Client: Which surface does this nanobody cover on its target, a DUF4873 domain-containing protein from Streptomyces?

The target is: MGNTYRGWATVIADGTGTAVEADLYAIQEKGRLSAWHGSLHTGAGASRWAVRGKTLDLRLPNGRQGECVITKVFPETGRAEVTGNGPVPFGSEHER

The starting binder is: EVQLVESGGGLVQPGGSLRLSCAASGFTISSYQMAWYRQAPGKGRELVAGIDRADDTAYADSVKGRFTISRDNAKNTLYLQMNSLRPEDTAVYYCAANTGDGGSGRSIFKYWGQGTLVTVSS

Folding the sequences together gives this model.
């Protein structure tokens, strides 16, 4: 569906990009596409960006980008949950 | 049938270089997101580098500036050029393909090779 993204992405922190696995989804509220969420996974070792409350830029392939905040960190699995801070950066509206 | 076969691993001293290859069959590598992963002893699998259909690339922070992902579409082969190798790069390296259907597993990458071992040791 155009409301999900599963693939690699780049977390931009302090001008430095780090590759992550991204599993993202958007939700529609009251007829509006308003929110997106998901998880990021870097594999081994937490990085400096994986801090609860930190705001990140997330770059997707083909020039797509969005801003998100880390809401939870799972150090044992190397995962972070995120919530988007603005327009959904994936889906068909960004393919033009 | 989709297959990914890695090669090029071996023992190398710190500061050395290796080039890994991933020969793909059963699909065209330019049509999908491709990635290299690695798994060190006692650690989870980590994404090392990715390349998409438009040749946008991404790298783990730990390898940026040292590793380069590329592909040769005529040979249907994905590459990982590894320069300035360090002991912490020691791992089994896997080639992976994301076909978009997700498969039956929990990974975003459905197809995986069996891996090639890289050991960086003096």
């Amino acid at each position: 569906m155009g409301n999900t993204y599963r693939g690699w992405a780049t977390v931009i922190a302090d001008g430095t990009g780090t590759a992550v696995e991204a599993d993202l989804y958007a939700i529609q509220e009251k007829g509006r596409l308003s929110a997106w969420h998901g998880s990021l996974h870097t594999g081994a070792g937490a990085s400096r960006w994986a801090v609860r409350g930190k705001t990140l830029d997330l770059r997707l392939p083909n020039g797509r980008q969005g801003e998100c905040v880390i809401t939870k960190v799972f150090p044992e699995t190397g995962r972070a949950e995120v919530t988007g801070n603005g327009p959904v950066p994936f889906g068909s509206e960004h393919e033009r | 049938e989709v297959q990914l076969v890695e090669s090029g691993g071996g023992l190398v001293q710190p500061g050395g270089s290796l080039r890994l290859s991933c020969a793909a069959s059963g699909f065209t590598i330019s049509s999908y997101q491709m990635a290299w992963y690695r798994q060190a002893p006692g650690k989870g699998r980590e994404l090392v580098a990715g390349i998409d259909r438009a040749d946008d690339t991404a790298y783990a922070d730990s390898v940026k500036g040292r590793f380069t992902i590329s592909r040769d579409n005529a040979k249907n082969t994905l590459y990982l050029q590894m320069n300035s190798l360090r002991p912490e790069d020691t791992a089994v390296y896997y080639c992976a393909a994301n076909t978009g259907d997700g498969g039956s597993g929990r990974s975003i990458f459905k197809y995986w090779g069996q891996g090639t071992l890289v050991t960086v040791s003096s």

Consultant: It covers the strands carrying target Tyr5, Trp8, Ala19 and Glu21, and the loop around target Pro61. Every structure here is predicted, and every effect comes from a computed assessment of the interface, not a measurement. Numbering is sequential along each chain, with no antibody scheme. Each mutant is built on the best design so far, the reference.

Client: Does swapping binder glycine 50 to methionine and threonine 57 to arginine hurt or help?

Consultant: It hurts predicted binding. Both original CDR2 residues only graze target Trp8, and the mutant has no reliable placement to show which swap is responsible.

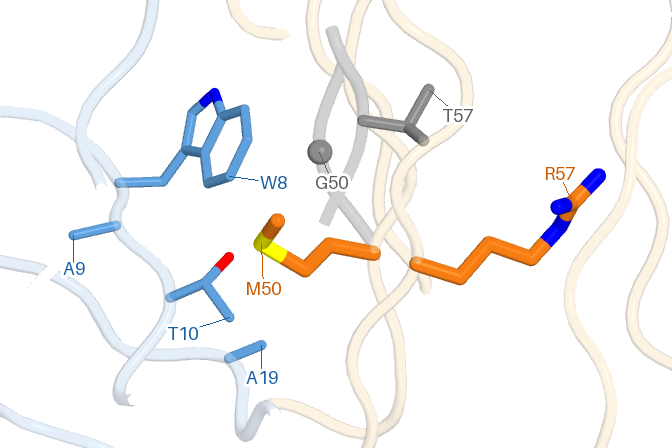
Glycine 50 to methionine and threonine 57 to arginine, old side chains gray and new orange, with target Trp8, Thr10 and Ala19 in blue. These views use one predicted model apiece and draw its polar contacts as dashes; only those that persist from model to model count as bonds in the text.

Client: Do arginine 106 to glycine and isoleucine 108 to aspartate improve or spoil binding?

Consultant: They are predicted to spoil it. In CDR3, Arg106 has no stable contact, while Ile108 rests against target Arg6, Gly7 and Glu21. An aspartate might repel that glutamate, but no dependable complex emerges to confirm it.

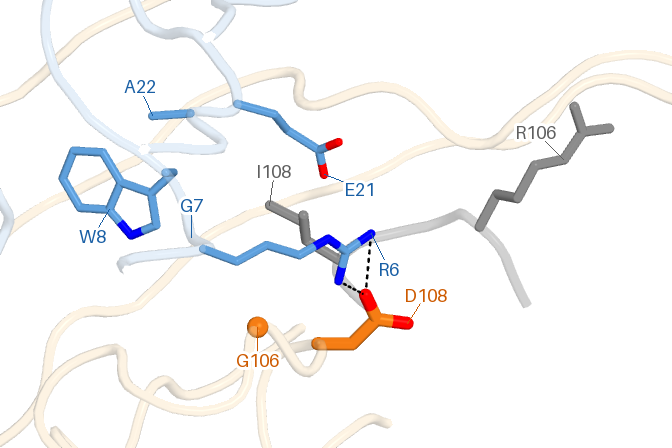
Isoleucine 108 to aspartate and arginine 106 to glycine, with target Arg6, Gly7 and Glu21.

Client: How would the binder fare with glutamine 33 to leucine and arginine 106 to phenylalanine?

Consultant: Likely worse than the reference. Gln33 in CDR1 hydrogen-bonds to target Tyr5 and leans on target Trp8. Leucine's side chain cannot hydrogen-bond, which may contribute, though the mutant's placement is uncertain.

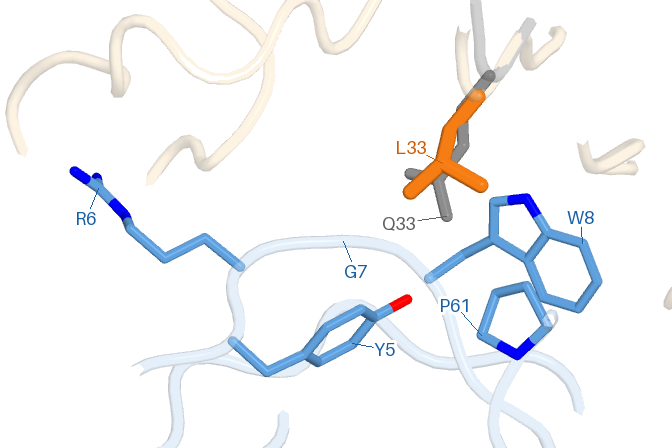
Glutamine 33 to leucine, with target Tyr5, Trp8 and Pro61.

Client: Describe binding with glutamine 33 to histidine, aspartate 52 to threonine and asparagine 98 to glutamine.

Consultant: It is predicted to be far tighter, and this mutant becomes the reference. His33 lies against target Pro61, while Thr52 keeps the aspartate's contacts with target Trp8 and Pro61, perhaps suiting those rings better without a charge. In CDR3, Asn98 bonds to the backbone of target Arg6; the longer Gln98 instead bonds to target Tyr5 and the Trp8 backbone.

The binder also shifts. Its Leu47 gains target Trp8, its Asp61 bonds to target Ser47, its Ala58 trades target Trp8 for Thr10, and its Ile108 leaves target Gly7. No single swap can take the credit.

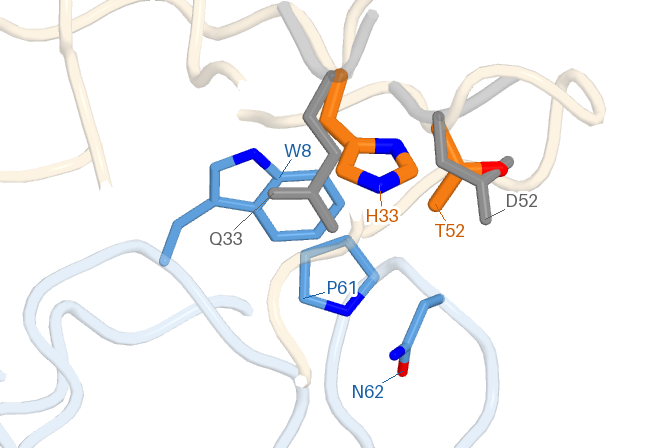
Glutamine 33 to histidine and aspartate 52 to threonine, the old binder overlaid on the new pose, with target Trp8, Pro61 and Asn62.

Client: Do glycine 103 to tyrosine and lysine 110 to glutamine help or hurt?

Consultant: Neither, in the prediction, so the reference stays. Tyr103 keeps glycine's backbone bond to target Gly91 and adds packing against target Arg64 and His94. Gln110 gives up lysine's salt bridge to target Glu21, so gain and loss may cancel.

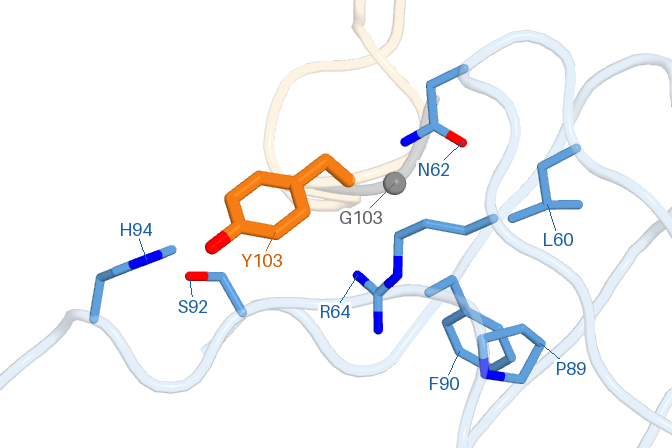
Glycine 103 to tyrosine, with target Arg64 and His94.

Client: Is binding improved or spoiled by threonine 52 to lysine and arginine 106 to phenylalanine?

Consultant: Badly spoiled, by prediction, with no credible docking. Thr52 fits against target Trp8 and Pro61, where a long, charged lysine plausibly fits poorly. The phenylalanine could also contribute.

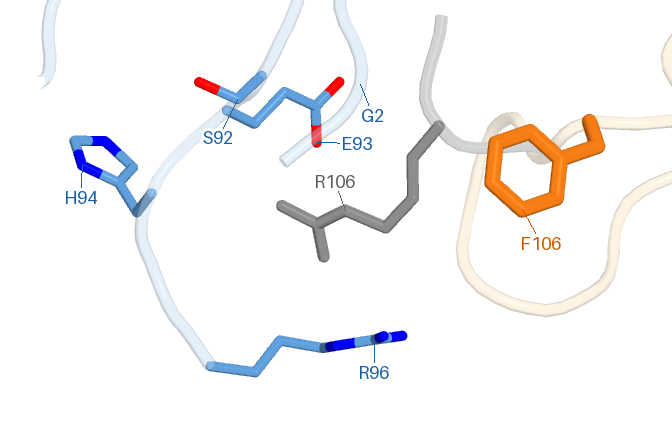
Arginine 106 to phenylalanine, overlaid on the reference pose, with target Ser92, Glu93 and His94.

Client: Were it to carry threonine 52 to tyrosine, glutamine 98 to tryptophan and arginine 106 to alanine, how would it fare?

Consultant: Likely far worse than the reference. Two large rings may crowd the area around target Trp8 and sacrifice the hydrogen bonds of binder Gln98, although the new contacts cannot be trusted.

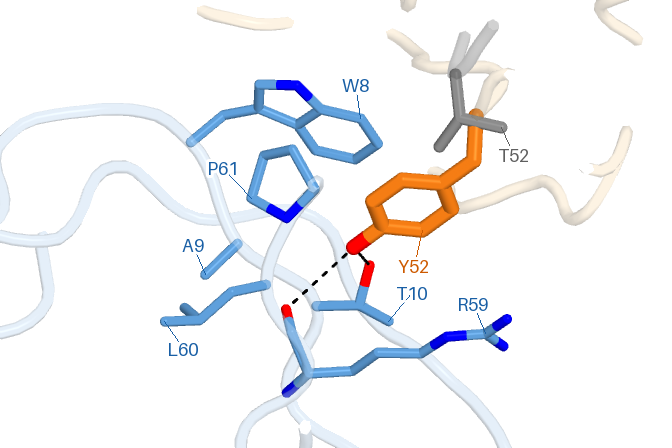
Threonine 52 to tyrosine, with target Trp8, Arg59 and Pro61.

Client: How does the mutant with alanine 35 to isoleucine and aspartate 56 to glutamate bind?

Consultant: More tightly, as modelled, and both swaps join the reference. In CDR1, Ala35 hardly reaches target Trp8, whereas the larger Ile35 packs against it. In CDR2, Asp56 has no lasting partner, while Glu56, one carbon longer, forms a salt bridge with target Arg59. Binder Ala58 also regains target Trp8. Extra reach may help at either position.

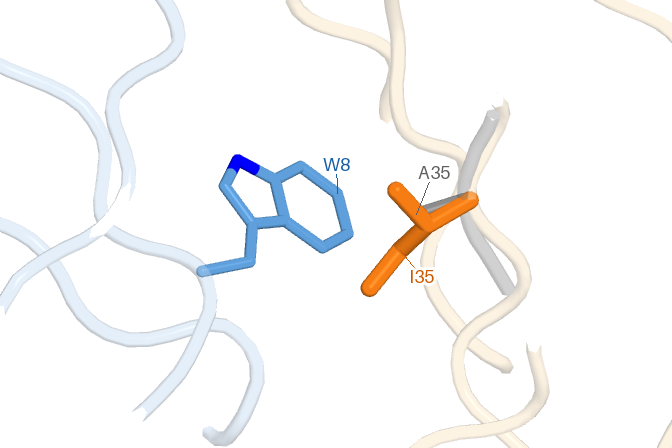
Alanine 35 to isoleucine, with target Trp8.

Client: Say whether serine 104 to glycine and arginine 106 to glycine hurt or help.

Consultant: Neither is the prediction. Ser104 only brushes target Met1 and Thr4, and neither Arg106 nor the new glycines hold the target. Binder His33 and Arg53 gain hydrogen bonds to target Asn62, without evident benefit.

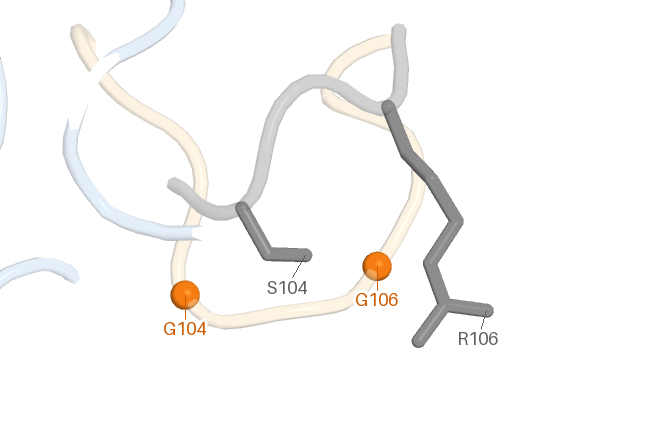
Serine 104 to glycine and arginine 106 to glycine, the old binder overlaid on the new pose, with no target residue close enough to draw.

Client: Do alanine 58 to phenylalanine, glycine 105 to serine and isoleucine 108 to leucine tend to improve or spoil binding?

Consultant: They are expected to spoil it severely, leaving no convincing complex. Ala58 nestles among target Trp8, Thr10 and Ala19, probably with little room for a ring. Gly105's backbone bonds to target Thr4 and Arg6, and Ile108's contact with target Tyr5, may suffer too.

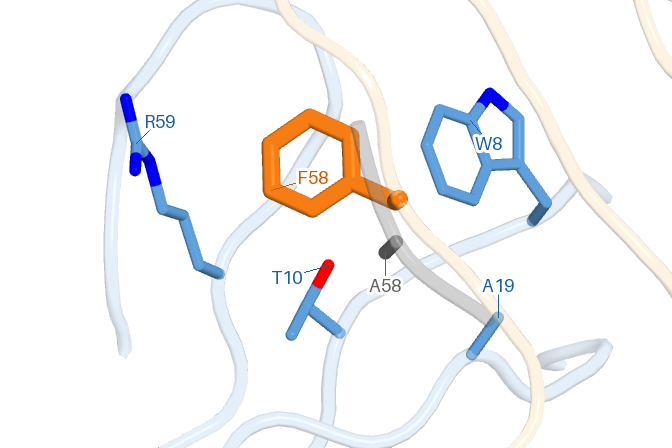
Alanine 58 to phenylalanine, with target Trp8, Thr10 and Ala19.

Client: How would serine 104 to glycine with isoleucine 108 to glycine fare?

Consultant: Likely on par with the reference. Position 104 stays peripheral. Gly108 exchanges packing against target Tyr5 for a backbone bond with target Arg6, which may compensate, while binder Ala58 loses target Thr10.

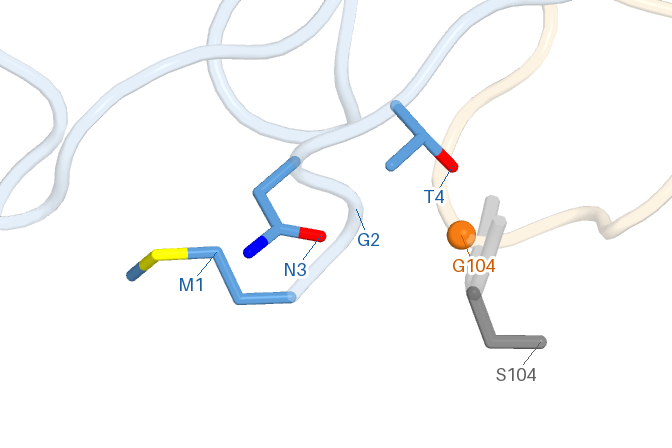
Serine 104 to glycine, with target Met1, Gly2 and Thr4.

Client: Describe binding with glycine 50 to alanine, tyrosine 59 to arginine and glycine 105 to methionine.

Consultant: It is predicted to be far weaker. Ala50 presses on target Trp8, which glycine only skims, and binder position 59 keeps its backbone bond to target Ala19. Met105 retains the bond to target Thr4 but loses target Arg6, and binder Leu47 leaves target Val20. The glycines may provide clearance or flexibility, but these modest changes do not fully explain the drop.

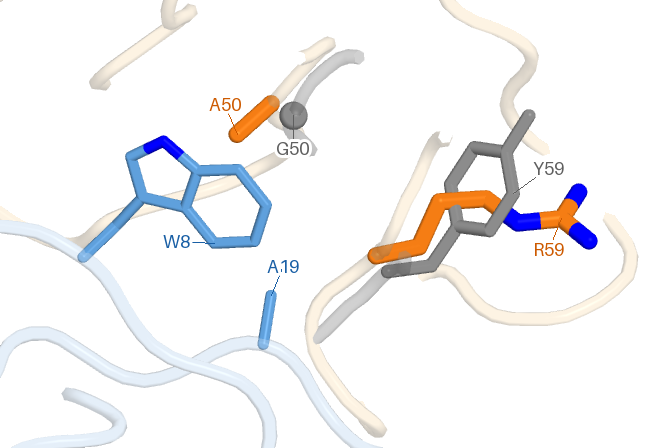
Tyrosine 59 to arginine and glycine 50 to alanine, with target Trp8 and Ala19.

Client: Do phenylalanine 109 to leucine and lysine 110 to isoleucine hurt or help?

Consultant: Neither, as computed. Leu109 loses phenylalanine's contact with target Gly7. Lys110 has no regular partner in this reference, and Ile110 merely grazes target Arg6, so this end of CDR3 seems to contribute little.

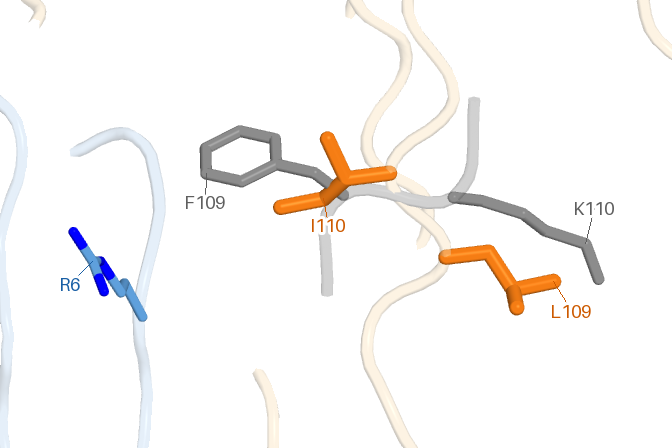
Phenylalanine 109 to leucine and lysine 110 to isoleucine, the old binder overlaid on the new pose, with target Arg6.

Client: Would histidine 33 to methionine, alanine 58 to valine and tyrosine 59 to valine improve or spoil binding?

Consultant: They greatly spoil predicted binding, and the placement becomes unreliable. His33 and Ala58 both touch target Trp8, while Tyr59 pairs its backbone with target Ala19. Branched valines might disturb that close approach, or methionine might replace the histidine ring poorly.

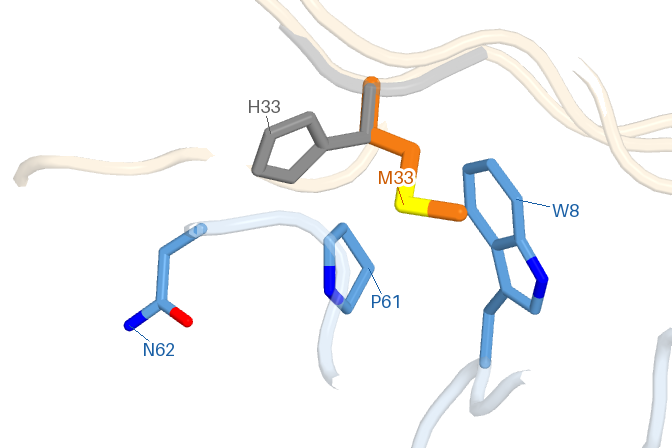
Histidine 33 to methionine, overlaid on the reference pose, with target Trp8, Pro61 and Asn62.

Client: How would it fare with glycine 50 to isoleucine, aspartate 101 to phenylalanine and serine 107 to glutamate?

Consultant: Likely far worse, with no trustworthy docking. Asp101 in CDR3 hydrogen-bonds to target Asn62 and forms a salt bridge with target Arg64; a phenyl ring can do neither. Ile50 may also crowd target Trp8, while the original Ser107 scarcely meets target Arg6.

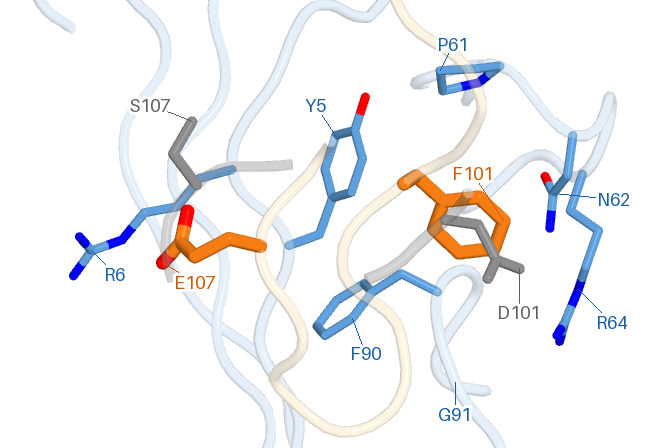
Aspartate 101 to phenylalanine and serine 107 to glutamate, with target Arg6, Asn62 and Arg64.

Client: How does it bind with methionine 34 to valine, aspartate 101 to lysine and glycine 102 to valine?

Consultant: More weakly than the reference, by prediction. Lys101 touches target Glu95 in place of aspartate's partners, target Asn62, Arg64 and Gly91. Val102 gains packing with target Tyr5 and Phe90 and a backbone bond to target Glu95, while Val34 loses a faint touch on target Trp8. The charge reversal plausibly outweighs the gains.

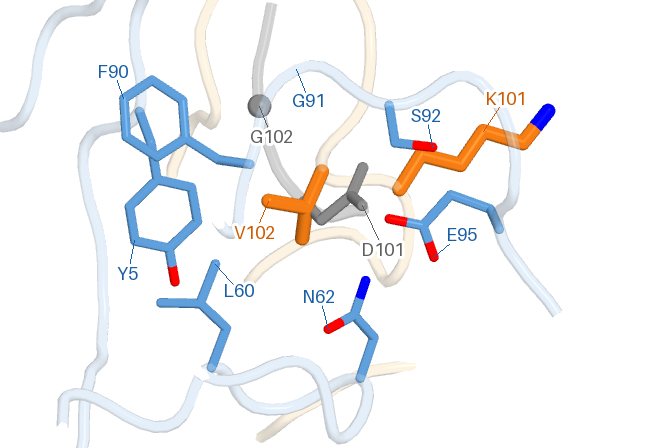
Glycine 102 to valine and aspartate 101 to lysine, with target Tyr5, Asn62, Phe90 and Glu95.

Client: Do alanine 58 to aspartate, aspartate 101 to threonine and serine 107 to tyrosine help or hurt?

Consultant: They hurt predicted binding greatly, and no clear arrangement emerges. Asp58 would put a charge against target Trp8 and Ala19, and Thr101 cannot keep the salt bridge to target Arg64. Either could matter, as could the bulk of Tyr107.

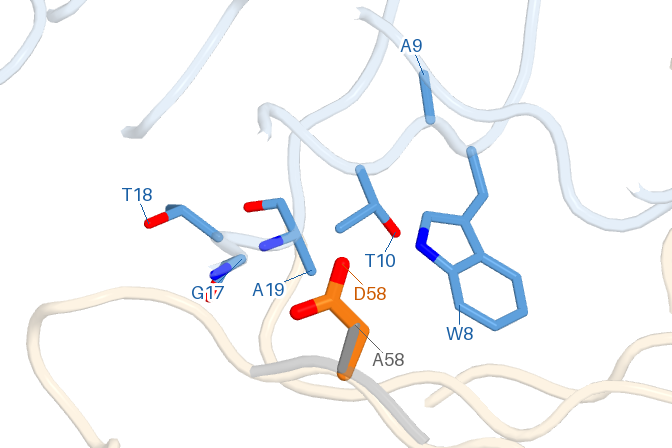
Alanine 58 to aspartate, overlaid on the reference pose, with target Trp8, Thr10 and Ala19.

Client: Do aspartate 55 to glycine and isoleucine 108 to glycine improve or spoil binding?

Consultant: They seem to do neither in the prediction. Position 55 has no firm contact either way. Gly108 again trades target Tyr5 for a backbone bond with target Arg6, and binder Ala58 loses target Ala19. The isoleucine side chain appears dispensable.

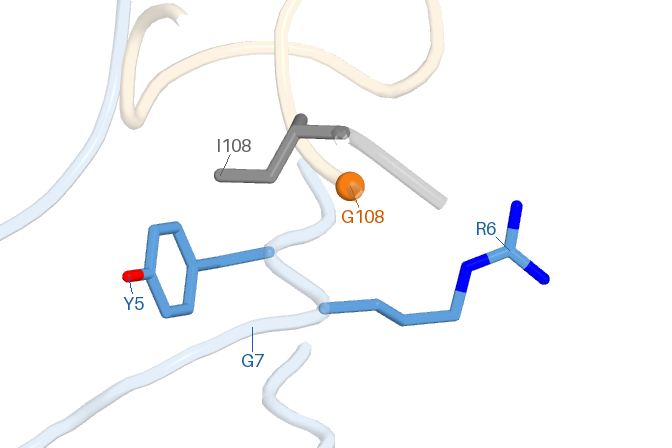
Isoleucine 108 to glycine, with target Tyr5, Arg6 and Gly7.

Client: How would isoleucine 51 to lysine with glycine 103 to isoleucine fare?

Consultant: Likely worse than the reference. Position 51 only skims target Trp8 in both. Gly103 here bonds through its backbone to target Thr4, whereas Ile103 lies against target Gly91 and Ser92. Binder Arg45 also comes near target Arg6, so lost hydrogen bonding and charge repulsion may both contribute.

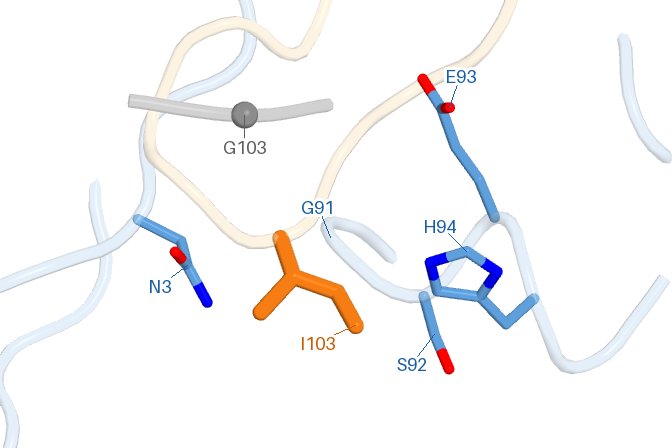
Glycine 103 to isoleucine, the old binder overlaid on the new pose, with target Gly91 and Ser92.

Client: Which design is best overall?

Consultant: The one carrying His33, Ile35, Thr52, Glu56 and Gln98. It is predicted to bind far better than the start, with moderate confidence in its interface.

Its sequence is: EVQLVESGGGLVQPGGSLRLSCAASGFTISSYHMIWYRQAPGKGRELVAGITRADETAYADSVKGRFTISRDNAKNTLYLQMNSLRPEDTAVYYCAAQTGDGGSGRSIFKYWGQGTLVTVSS

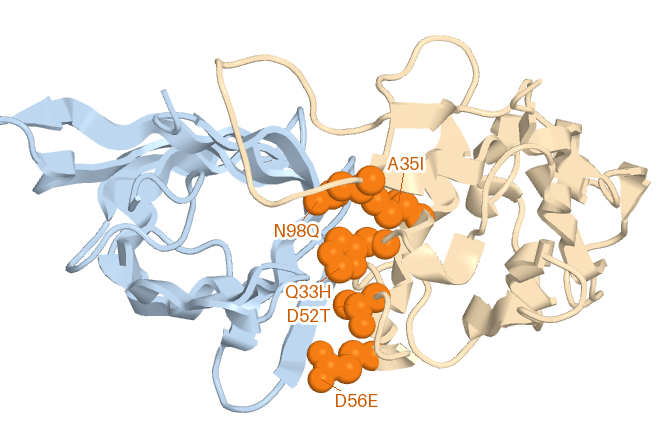
The final complex, target pale blue and binder pale orange, with side chains that differ from the start as orange spheres.

Client: What does this target want from a binder?

Consultant: The predictions favor a close fit around target Trp8, supplied by binder His33, hydrophobic Ile35 and Leu47, compact Thr52 and small Ala58, with Gly50 apparently leaving room. Polar contacts surround that core: binder Gln98 bonds to target Tyr5, and acidic binder Glu56 and Asp101 meet target Arg59 and Arg64. Backbone bonds join binder Tyr59 to target Ala19, and binder Gly103 and Gly105 to the target's first strand.

The predictions disfavor mutants that enlarge binder positions 50, 52 or 58, put leucine or methionine at 33, replace Gly105, or remove the acid at 101. Those swaps all come in combinations, so each warning is an inference. Binder positions 55, 104, 106 and 108 accept glycine, and 109 and 110 accept aliphatic side chains, with little predicted change.